# A nanobody against an anti-sigma factor antagonist

Our starting design is a nanobody that rests its CDR2 and CDR3 loops on a largely helical face of an anti-sigma factor antagonist from Sporomusaceae. Every structure and binding effect here comes from computation, not measurement.

Target: MEVNKVGEITVVTILTRVDANSAKAVETKMSELLSGGTKKIVCNFSQNEYISSAGLRVFLSVLKTMRKSGGSIALCSLRPQVSEVFDMAGFIPLFTICDTADEAIQQLS

Starting nanobody: QVQLQESGGGLVQAGGSLRLSCAASGGTSSLKAMAWFRQAPGKAREFAAGIALAIEYLDYEDSVKGRFTISRDNAKNTMYLQMNSLKPEDTAVYYCAATGTLDVDLWDSESGYDYWGKGTQVTVSS

In silico complex, binder last:
Amino acid sequence: MEVNKVGEITVVTILTRVDANSAKAVETKMSELLSGGTKKIVCNFSQNEYISSAGLRVFLSVLKTMRKSGGSIALCSLRPQVSEVFDMAGFIPLFTICDTADEAIQQLS
Amino acid sequence: QVQLQESGGGLVQAGGSLRLSCAASGGTSSLKAMAWFRQAPGKAREFAAGIALAIEYLDYEDSVKGRFTISRDNAKNTMYLQMNSLKPEDTAVYYCAATGTLDVDLWDSESGYDYWGKGTQVTVSS
């Protein structure tokens, strides 16, 4: 799972599949970033084709943690099938969701 | 119209346990979240524990974390709050709340919830 910085914003490229097994790896990486003091995260879903309930729980947990710490998170480049999973769970209004990483970076700047 | 009914409140000694139930009826398939709020005497009603239903994401206020546990019985449309290691400070009226629409204030604000039960009293004696 690739991690890059653009100014003070951390850009995380999400795995092609976030299933019950790989969701743990995503959770671990996000926890490391948050405990390390990261305040602004862009999650780039351009390569992501699938997300499970376990994956959704990880992002919801990150959102809650970011709100408590005064940080910000944005998601970008969700493919239609992944966007539908977020929508069916009722999560679309909870997240800042952008079409591209550039838009998400600008939204958090 | 969703209706919520709490039960299971009562008097318990400090260190004891209690399980609250919230039975939901009337259009419950549209619900996206449920929560327990509590109101101690002379205080504002505050979030205690909640669940985002689609993925069973659980959240707890720091003061109850590790002592309280949310669970559900989908066949009965009932949410439970298992309260262990109770303290006098847990004395409150406990309310079940639910909503069909998630928003940004869901887990820490009563304004995020559309449907409310009448409450059940929990009293923890020292």
């Amino acid at each position: 799972m690739e991690v890059n910085k653009v100014g003070e914003i951390t850009v995380v490229t999400i795995l092609t599949r976030v299933d019950a097994n790989s969701a743990k790896a995503v959770e671990t990486k996000m926890s490391e970033l948050l405990s390390g003091g990261t305040k602004k995260i862009v999650c780039n879903f351009s390569q992501n084709e699938y997300i499970s309930s376990a994956g959704l729980r990880v992002f919801l947990s990150v959102l809650k943690t970011m709100r408590k710490s005064g940080g910000s998170i944005a998601l970008c480049s969700l493919r239609p099938q992944v966007s539908e999973v977020f929508d069916m769970a009722g999560f679309i209004p909870l997240f800042t969701i952008c079409d591209t990483a550039d838009e998400a970076i600008q939204q958090l700047s | 119209q969703v209706q919520l009914q709490e039960s299971g409140g009562g008097l318990v000694q400090a260190g004891g346990s209690l399980r609250l139930s919230c039975a939901a009826s009337g259009g419950t398939s549209s619900l996206k979240a449920m929560a327990w709020f509590r109101q101690a005497p002379g205080k504002a009603r505050e979030f205690a524990a909640g669940i985002a239903l689609a993925i069973e994401y659980l959240d707890y206020e720091d003061s109850v974390k590790g002592r309280f546990t949310i669970s559900r019985d989908n066949a009965k449309n009932t949410m439970y709050l298992q309260m262990n290691s109770l303290k006098p400070e847990d004395t409150a009226v406990y309310y079940c709340a639910a909503t069909g629409t998630l928003d940004v204030d869901l887990w820490d604000s009563e304004s995020g919830y559309d449907y409310w039960g009448k409450g059940t009293q929990v009293t923890v004696s020292s």

Numbering is sequential along each chain. CDR2 lies across the target's Ser53 to Ser61, reaching Ala89 and Phe91, and its Asp59 forms a salt bridge with target Lys64. CDR3 meets target Leu60, Arg67, Gly90, Phe91 and Leu94. Every mutation is in the binder, made on the running best.

## 1. Ile55Phe and Tyr57Phe

We begin in CDR2. Ile55 nestles among target Ser53, Leu56, Arg57 and Phe91, while Tyr57 lies against target Arg57, Leu60 and Ser61. What these mutations produce is weaker predicted binding. No reliable pose emerges, and we cannot separate the added bulk from the lost hydroxyl.

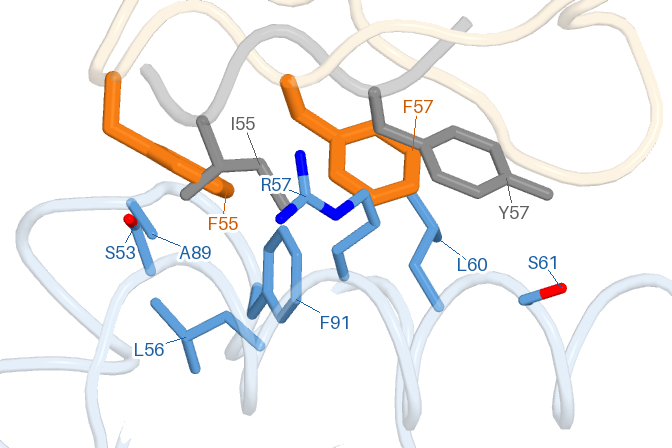
Ile55Phe and Tyr57Phe near target Leu56, Arg57, Leu60 and Phe91, with old side chains gray, new ones orange and target residues blue. In every panel, a dashed line is a polar contact in that particular model; only those that persist from model to model count as bonds in the text.

## 2. Ile55Leu

Now Ile55 changes alone, within that same cluster. With Ile55Leu, the binder is predicted to hold the target less firmly. Its placement is again uncertain. Leucine is just as large and greasy but branches farther from the backbone, so shape probably matters.

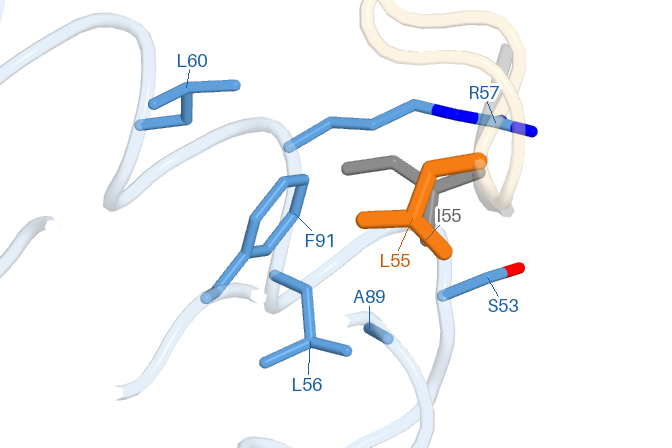
Ile55Leu beside target Ser53, Leu56, Arg57 and Phe91.

## 3. Asp103Trp

In CDR3, Asp103 only grazes target Leu94. In the Asp103Trp variant, modelled recognition is poorer than in the running best. There is no dependable pose to inspect, though an indole may be too bulky here.

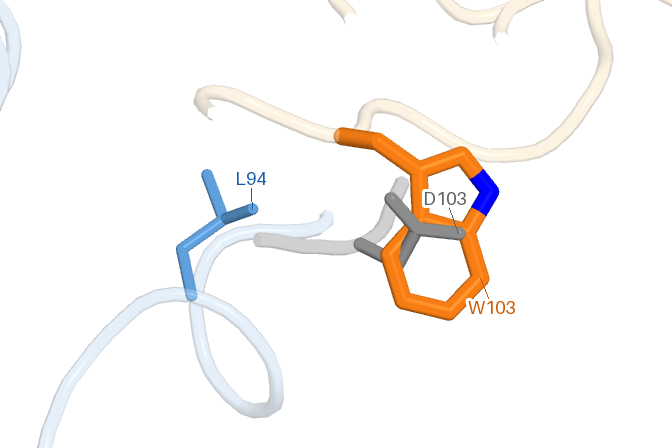
Asp103Trp beside target Leu94.

## 4. Val104Gln

Val104 leans on target Arg67 and hydrogen-bonds to it through the binder's backbone. The Val104Gln variant gains a great deal of predicted affinity and becomes the running best. The backbone bond survives, binder Ala52 now meets target Phe91, and binder Leu106 reaches target Leu63 and Arg67. The benefit seems to come from the loops settling differently.

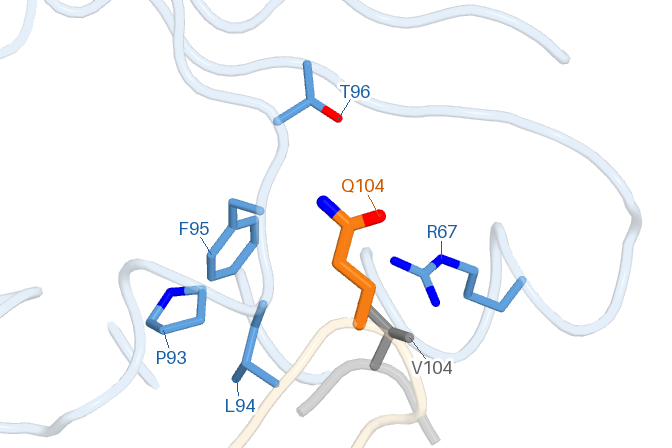
Val104Gln near target Arg67, Leu94, Phe95 and Thr96.

## 5. Gln104Glu

Next we put a charge on Gln104, whose backbone bonds to target Arg67. For Gln104Glu, computed affinity falls. The bond remains, so the contacts don't explain the drop. An acid near an arginine looks attractive, but no salt bridge appears.

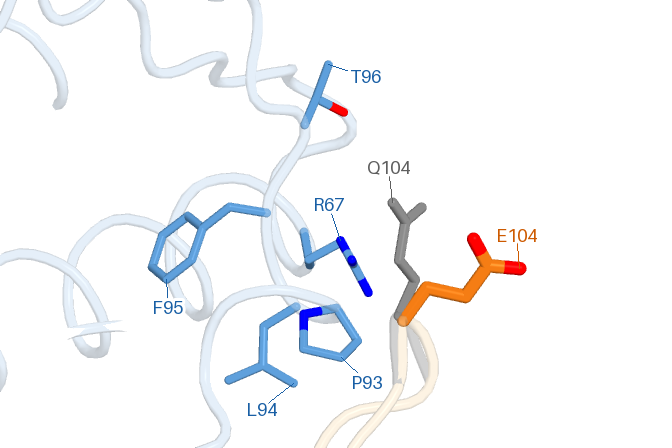
Gln104Glu near target Arg67, Pro93 and Thr96.

## 6. Trp107Leu

Trp107, in CDR3, covers target Leu60 and Lys64. Set Trp107Leu against the running best, and the predicted advantage goes heavily to the running best. Leucine finds no lasting contact, and binder Ala52 leaves target Phe91, although binder Leu106 picks up target Leu94. This surface probably needs the broad ring to span it.

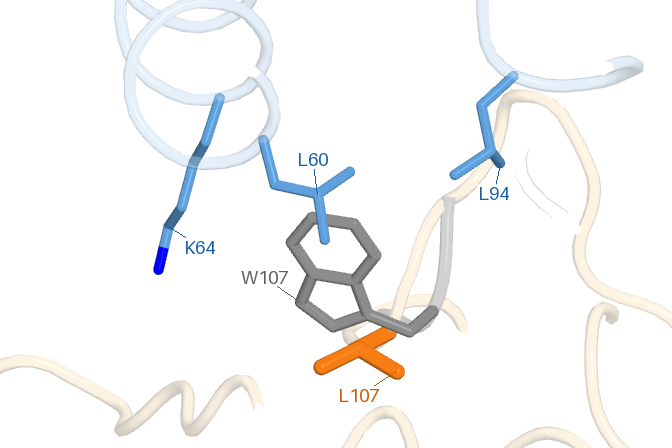
Trp107Leu with target Leu60, Lys64 and Leu94.

## 7. Leu106Gln

Next door, Leu106 rests against target Leu63, Lys64 and Arg67. What Leu106Gln produces is much weaker predicted binding. Glutamine makes no stable contact, and binder Trp107 loses target Leu60 and Lys64. A long polar side chain here may unseat the neighboring tryptophan.

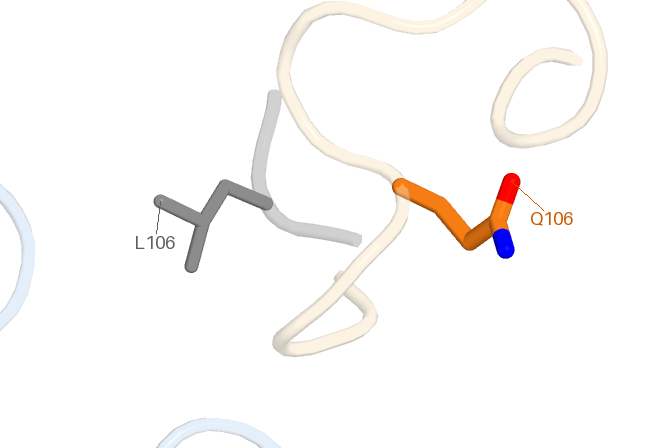
Leu106Gln, with the earlier binder overlaid on the variant's pose.

## 8. Asp103Ala

Asp103 now brushes target Pro93 and Leu94. With Asp103Ala, the modelled binder holds the target less firmly. Binder Asp108 gains a salt bridge to target Arg67, but binder Leu106 loses target Leu63 and Arg67, and binder Trp107 loses target Leu60. Perhaps position 103 helps shape the loop.

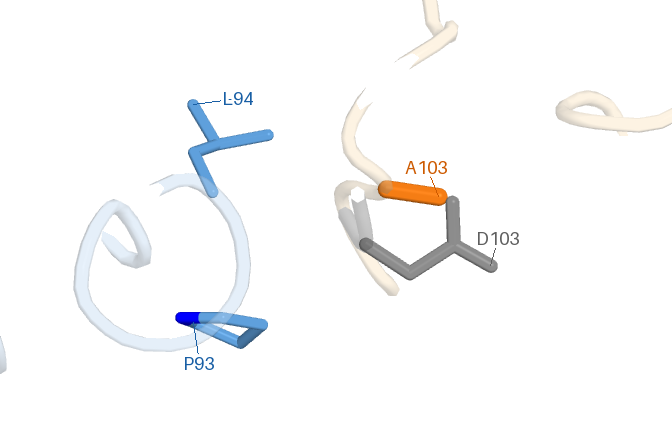
Asp103Ala beside target Pro93 and Leu94.

## 9. Ala54Val and Tyr57Leu

Back in CDR2, Ala54 touches target Ala89, and Tyr57 covers target Arg57 and Leu60. In this variant, predicted recognition is far poorer than in the running best. No trustworthy pose remains. Valine might crowd a close approach, or leucine might be a poor substitute for the ring.

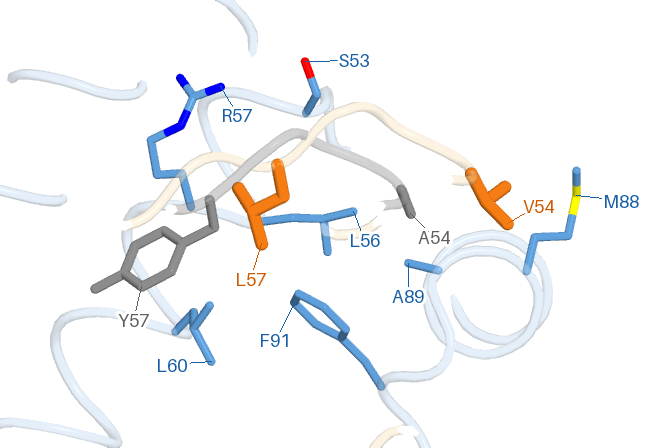
Ala54Val and Tyr57Leu near target Arg57, Leu60 and Ala89.

## 10. Ala52Val and Leu106Gly

Ala52, in CDR2, touches target Phe91, while Leu106 sits against target Leu63, Lys64 and Arg67. This variant gains predicted affinity, and we carry both mutations forward. Val52 bridges target Leu60 and Phe91. Gly106 makes only glancing contact, but binder Trp107 extends to target Leu63, and the backbone of binder Asp105 bonds to target Arg67.

So Leu106 is dispensable, at least alongside Val52. Glycine may give the tryptophan room that glutamine did not, though we cannot credit either mutation alone.

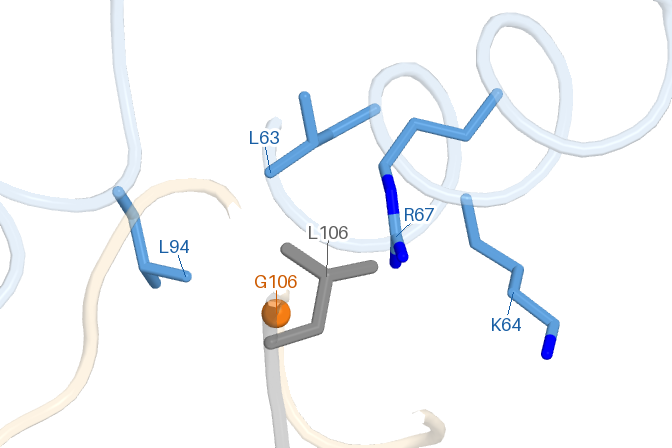
Leu106Gly near target Leu63, Lys64, Arg67 and Leu94.

## 11. Tyr57Lys and Leu102His

Tyr57 lies along target Arg57, Leu60 and Ser61, and CDR3's Leu102 sits against target Phe91 and Leu94. For this variant, computed affinity falls sharply. The pose is unresolved. Lysine brings positive charge toward an arginine, and histidine brings polarity to a greasy patch, so either could be responsible.

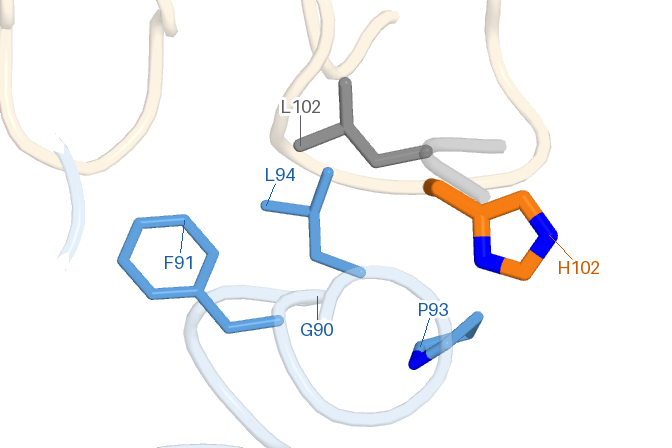
Leu102His, overlaid on the earlier design's pose, near target Phe91 and Leu94.

## 12. Gln104Glu and Gly106Lys

In the current model, Gln104 hydrogen-bonds to target Thr96 and the backbone of target Phe95, while Gly106 skims target Arg67 and Leu94. The predicted advantage goes to the running best, by a wide margin. The variant cannot be placed reliably. Glutamate was already unfavorable alone, and lysine may add repulsion from target Arg67.

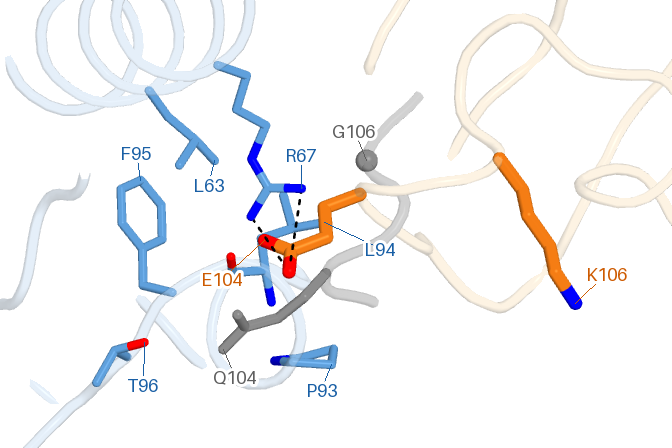
Gln104Glu and Gly106Lys near target Arg67, Leu94, Phe95 and Thr96.

## 13. Ile55Val

Ile55 now touches target Ser53, Leu56, Arg57, Leu60 and Phe91. What Ile55Val produces is tighter predicted binding, and we have a new running best. Valine gives up target Leu60 but keeps the rest, including the binder's backbone bond to target Arg57. Like isoleucine, and unlike leucine or phenylalanine, it branches at the beta carbon. The site seems to prefer that shape in compact form.

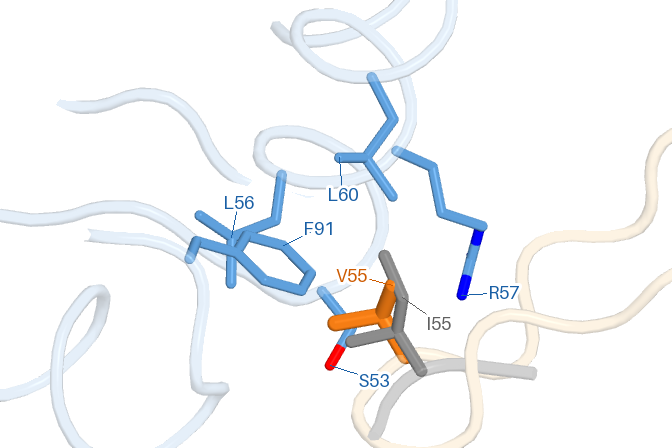
Ile55Val among target Ser53, Leu56, Arg57, Leu60 and Phe91.

## 14. Leu102Trp

We return to Leu102, on target Phe91 and Leu94. With Leu102Trp, the binder is expected to hold the target far less firmly. Tryptophan touches both residues too, so the contacts alone give no explanation. The larger ring may fit awkwardly.

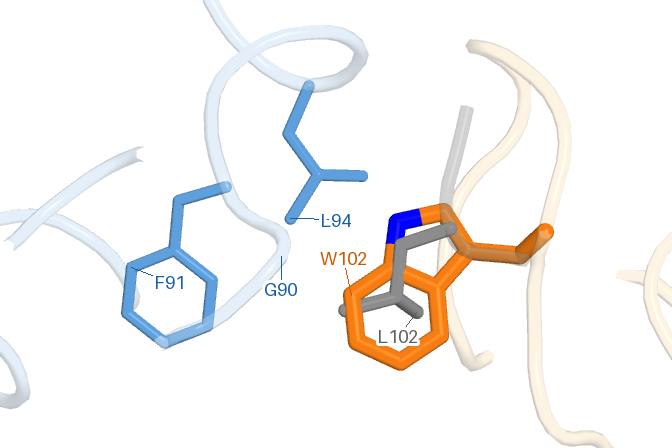
Leu102Trp beside target Gly90, Phe91 and Leu94.

## 15. Asp103Val

Asp103 lightly touches target Arg67, Pro93 and Leu94. In the Asp103Val variant, predicted recognition about equals that of the running best, which stays in place. Valine still brushes target Pro93 and Leu94. The charge looks unnecessary, and since alanine and tryptophan fared worse, moderate size may be what counts.

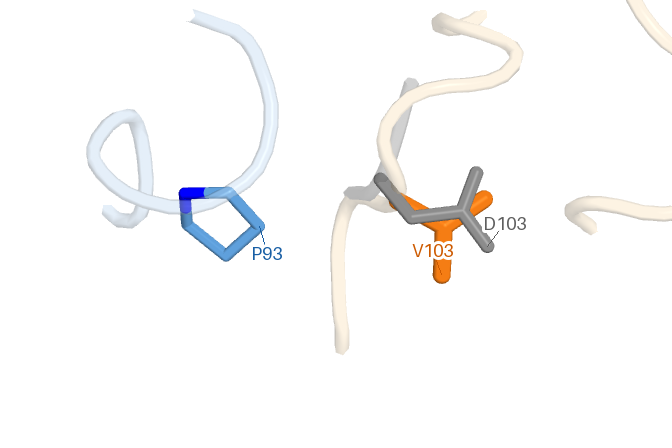
Asp103Val beside target Pro93.

## 16. Leu102Gln

Again we change Leu102, on target Phe91 and Leu94. The Leu102Gln variant loses predicted affinity. Glutamine keeps target Leu94 but lets go of Phe91. Taken with the histidine and tryptophan variants, this suggests the patch wants a medium-sized nonpolar side chain.

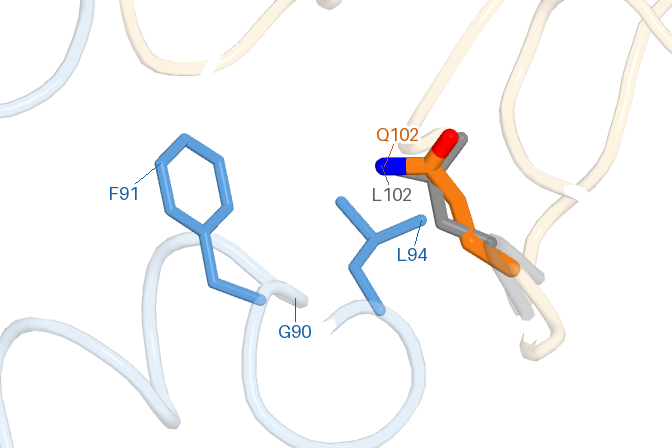
Leu102Gln beside target Gly90, Phe91 and Leu94.

## 17. Gln104Gly and Gly106Gln

Here glutamine and glycine trade places. Gln104 has its backbone bond to target Arg67, and Gly106 skims target Arg67 and Leu94. For this variant, modelled affinity falls. Gln106 meets target Leu63, Arg67 and Leu94 and hydrogen-bonds to the arginine, while Gly104 loses its bond. The new contacts may not repay that loss, but the two effects are entangled.

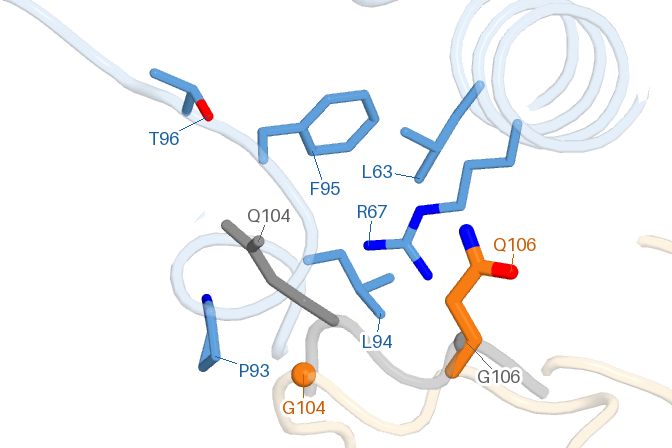
Gln104Gly and Gly106Gln near target Leu63, Arg67, Pro93 and Leu94.

## 18. Gly106Ser

Gly106, at the edge of target Arg67 and Leu94, receives a small polar side chain. The predicted advantage goes to the running best. Serine only grazes target Leu94. The contacts say little, but this loop may benefit from glycine's backbone freedom.

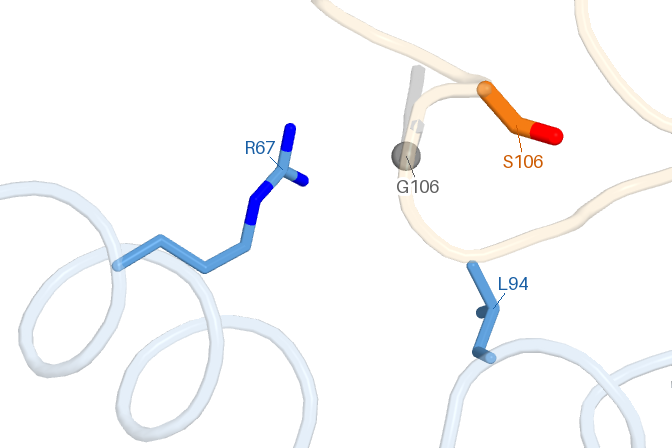
Gly106Ser near target Arg67 and Leu94.

## What this target wants

The best design overall is variant 13, carrying Ala52Val, Ile55Val, Val104Gln and Leu106Gly. It is predicted to bind far better than the start, with a confidently modelled interface.

Final nanobody: QVQLQESGGGLVQAGGSLRLSCAASGGTSSLKAMAWFRQAPGKAREFAAGIVLAVEYLDYEDSVKGRFTISRDNAKNTMYLQMNSLKPEDTAVYYCAATGTLDQDGWDSESGYDYWGKGTQVTVSS

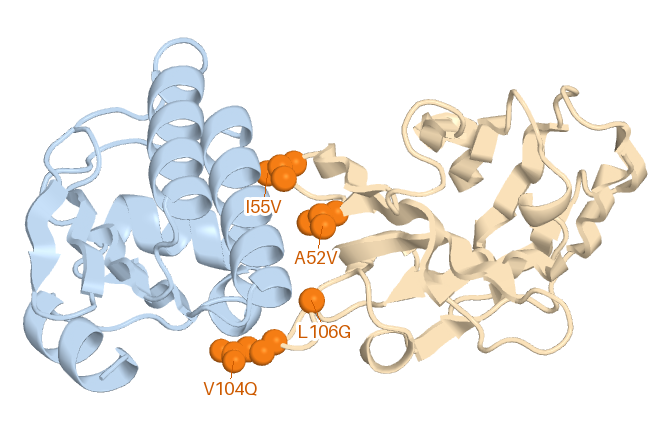
The final complex, with the target pale blue, the binder pale orange and side chains that differ from the start as orange spheres.

The predictions favor closely fitted nonpolar side chains over the target's Leu56, Leu60, Leu63, Phe91 and Leu94. On the binder, that means compact valine at 55, leucine at 102 and the broad tryptophan at 107. Val52 with Gly106 is favored as a pair. Ala54 and Tyr57 look worth keeping, though neither was changed alone.

Around that core, the models favor neutral glutamine at 104, backbone hydrogen bonds to target Arg57 and Arg67, and salt bridges from binder Asp59 and Asp108 to target Lys64, though those aspartates were never varied. Binder position 103 accepts aspartate or valine.

In the binder, the predictions argue against leucine at 55, bulky or polar residues at 102, very small or large ones at 103, glutamate at 104, polar side chains at 106, and shrinking Trp107.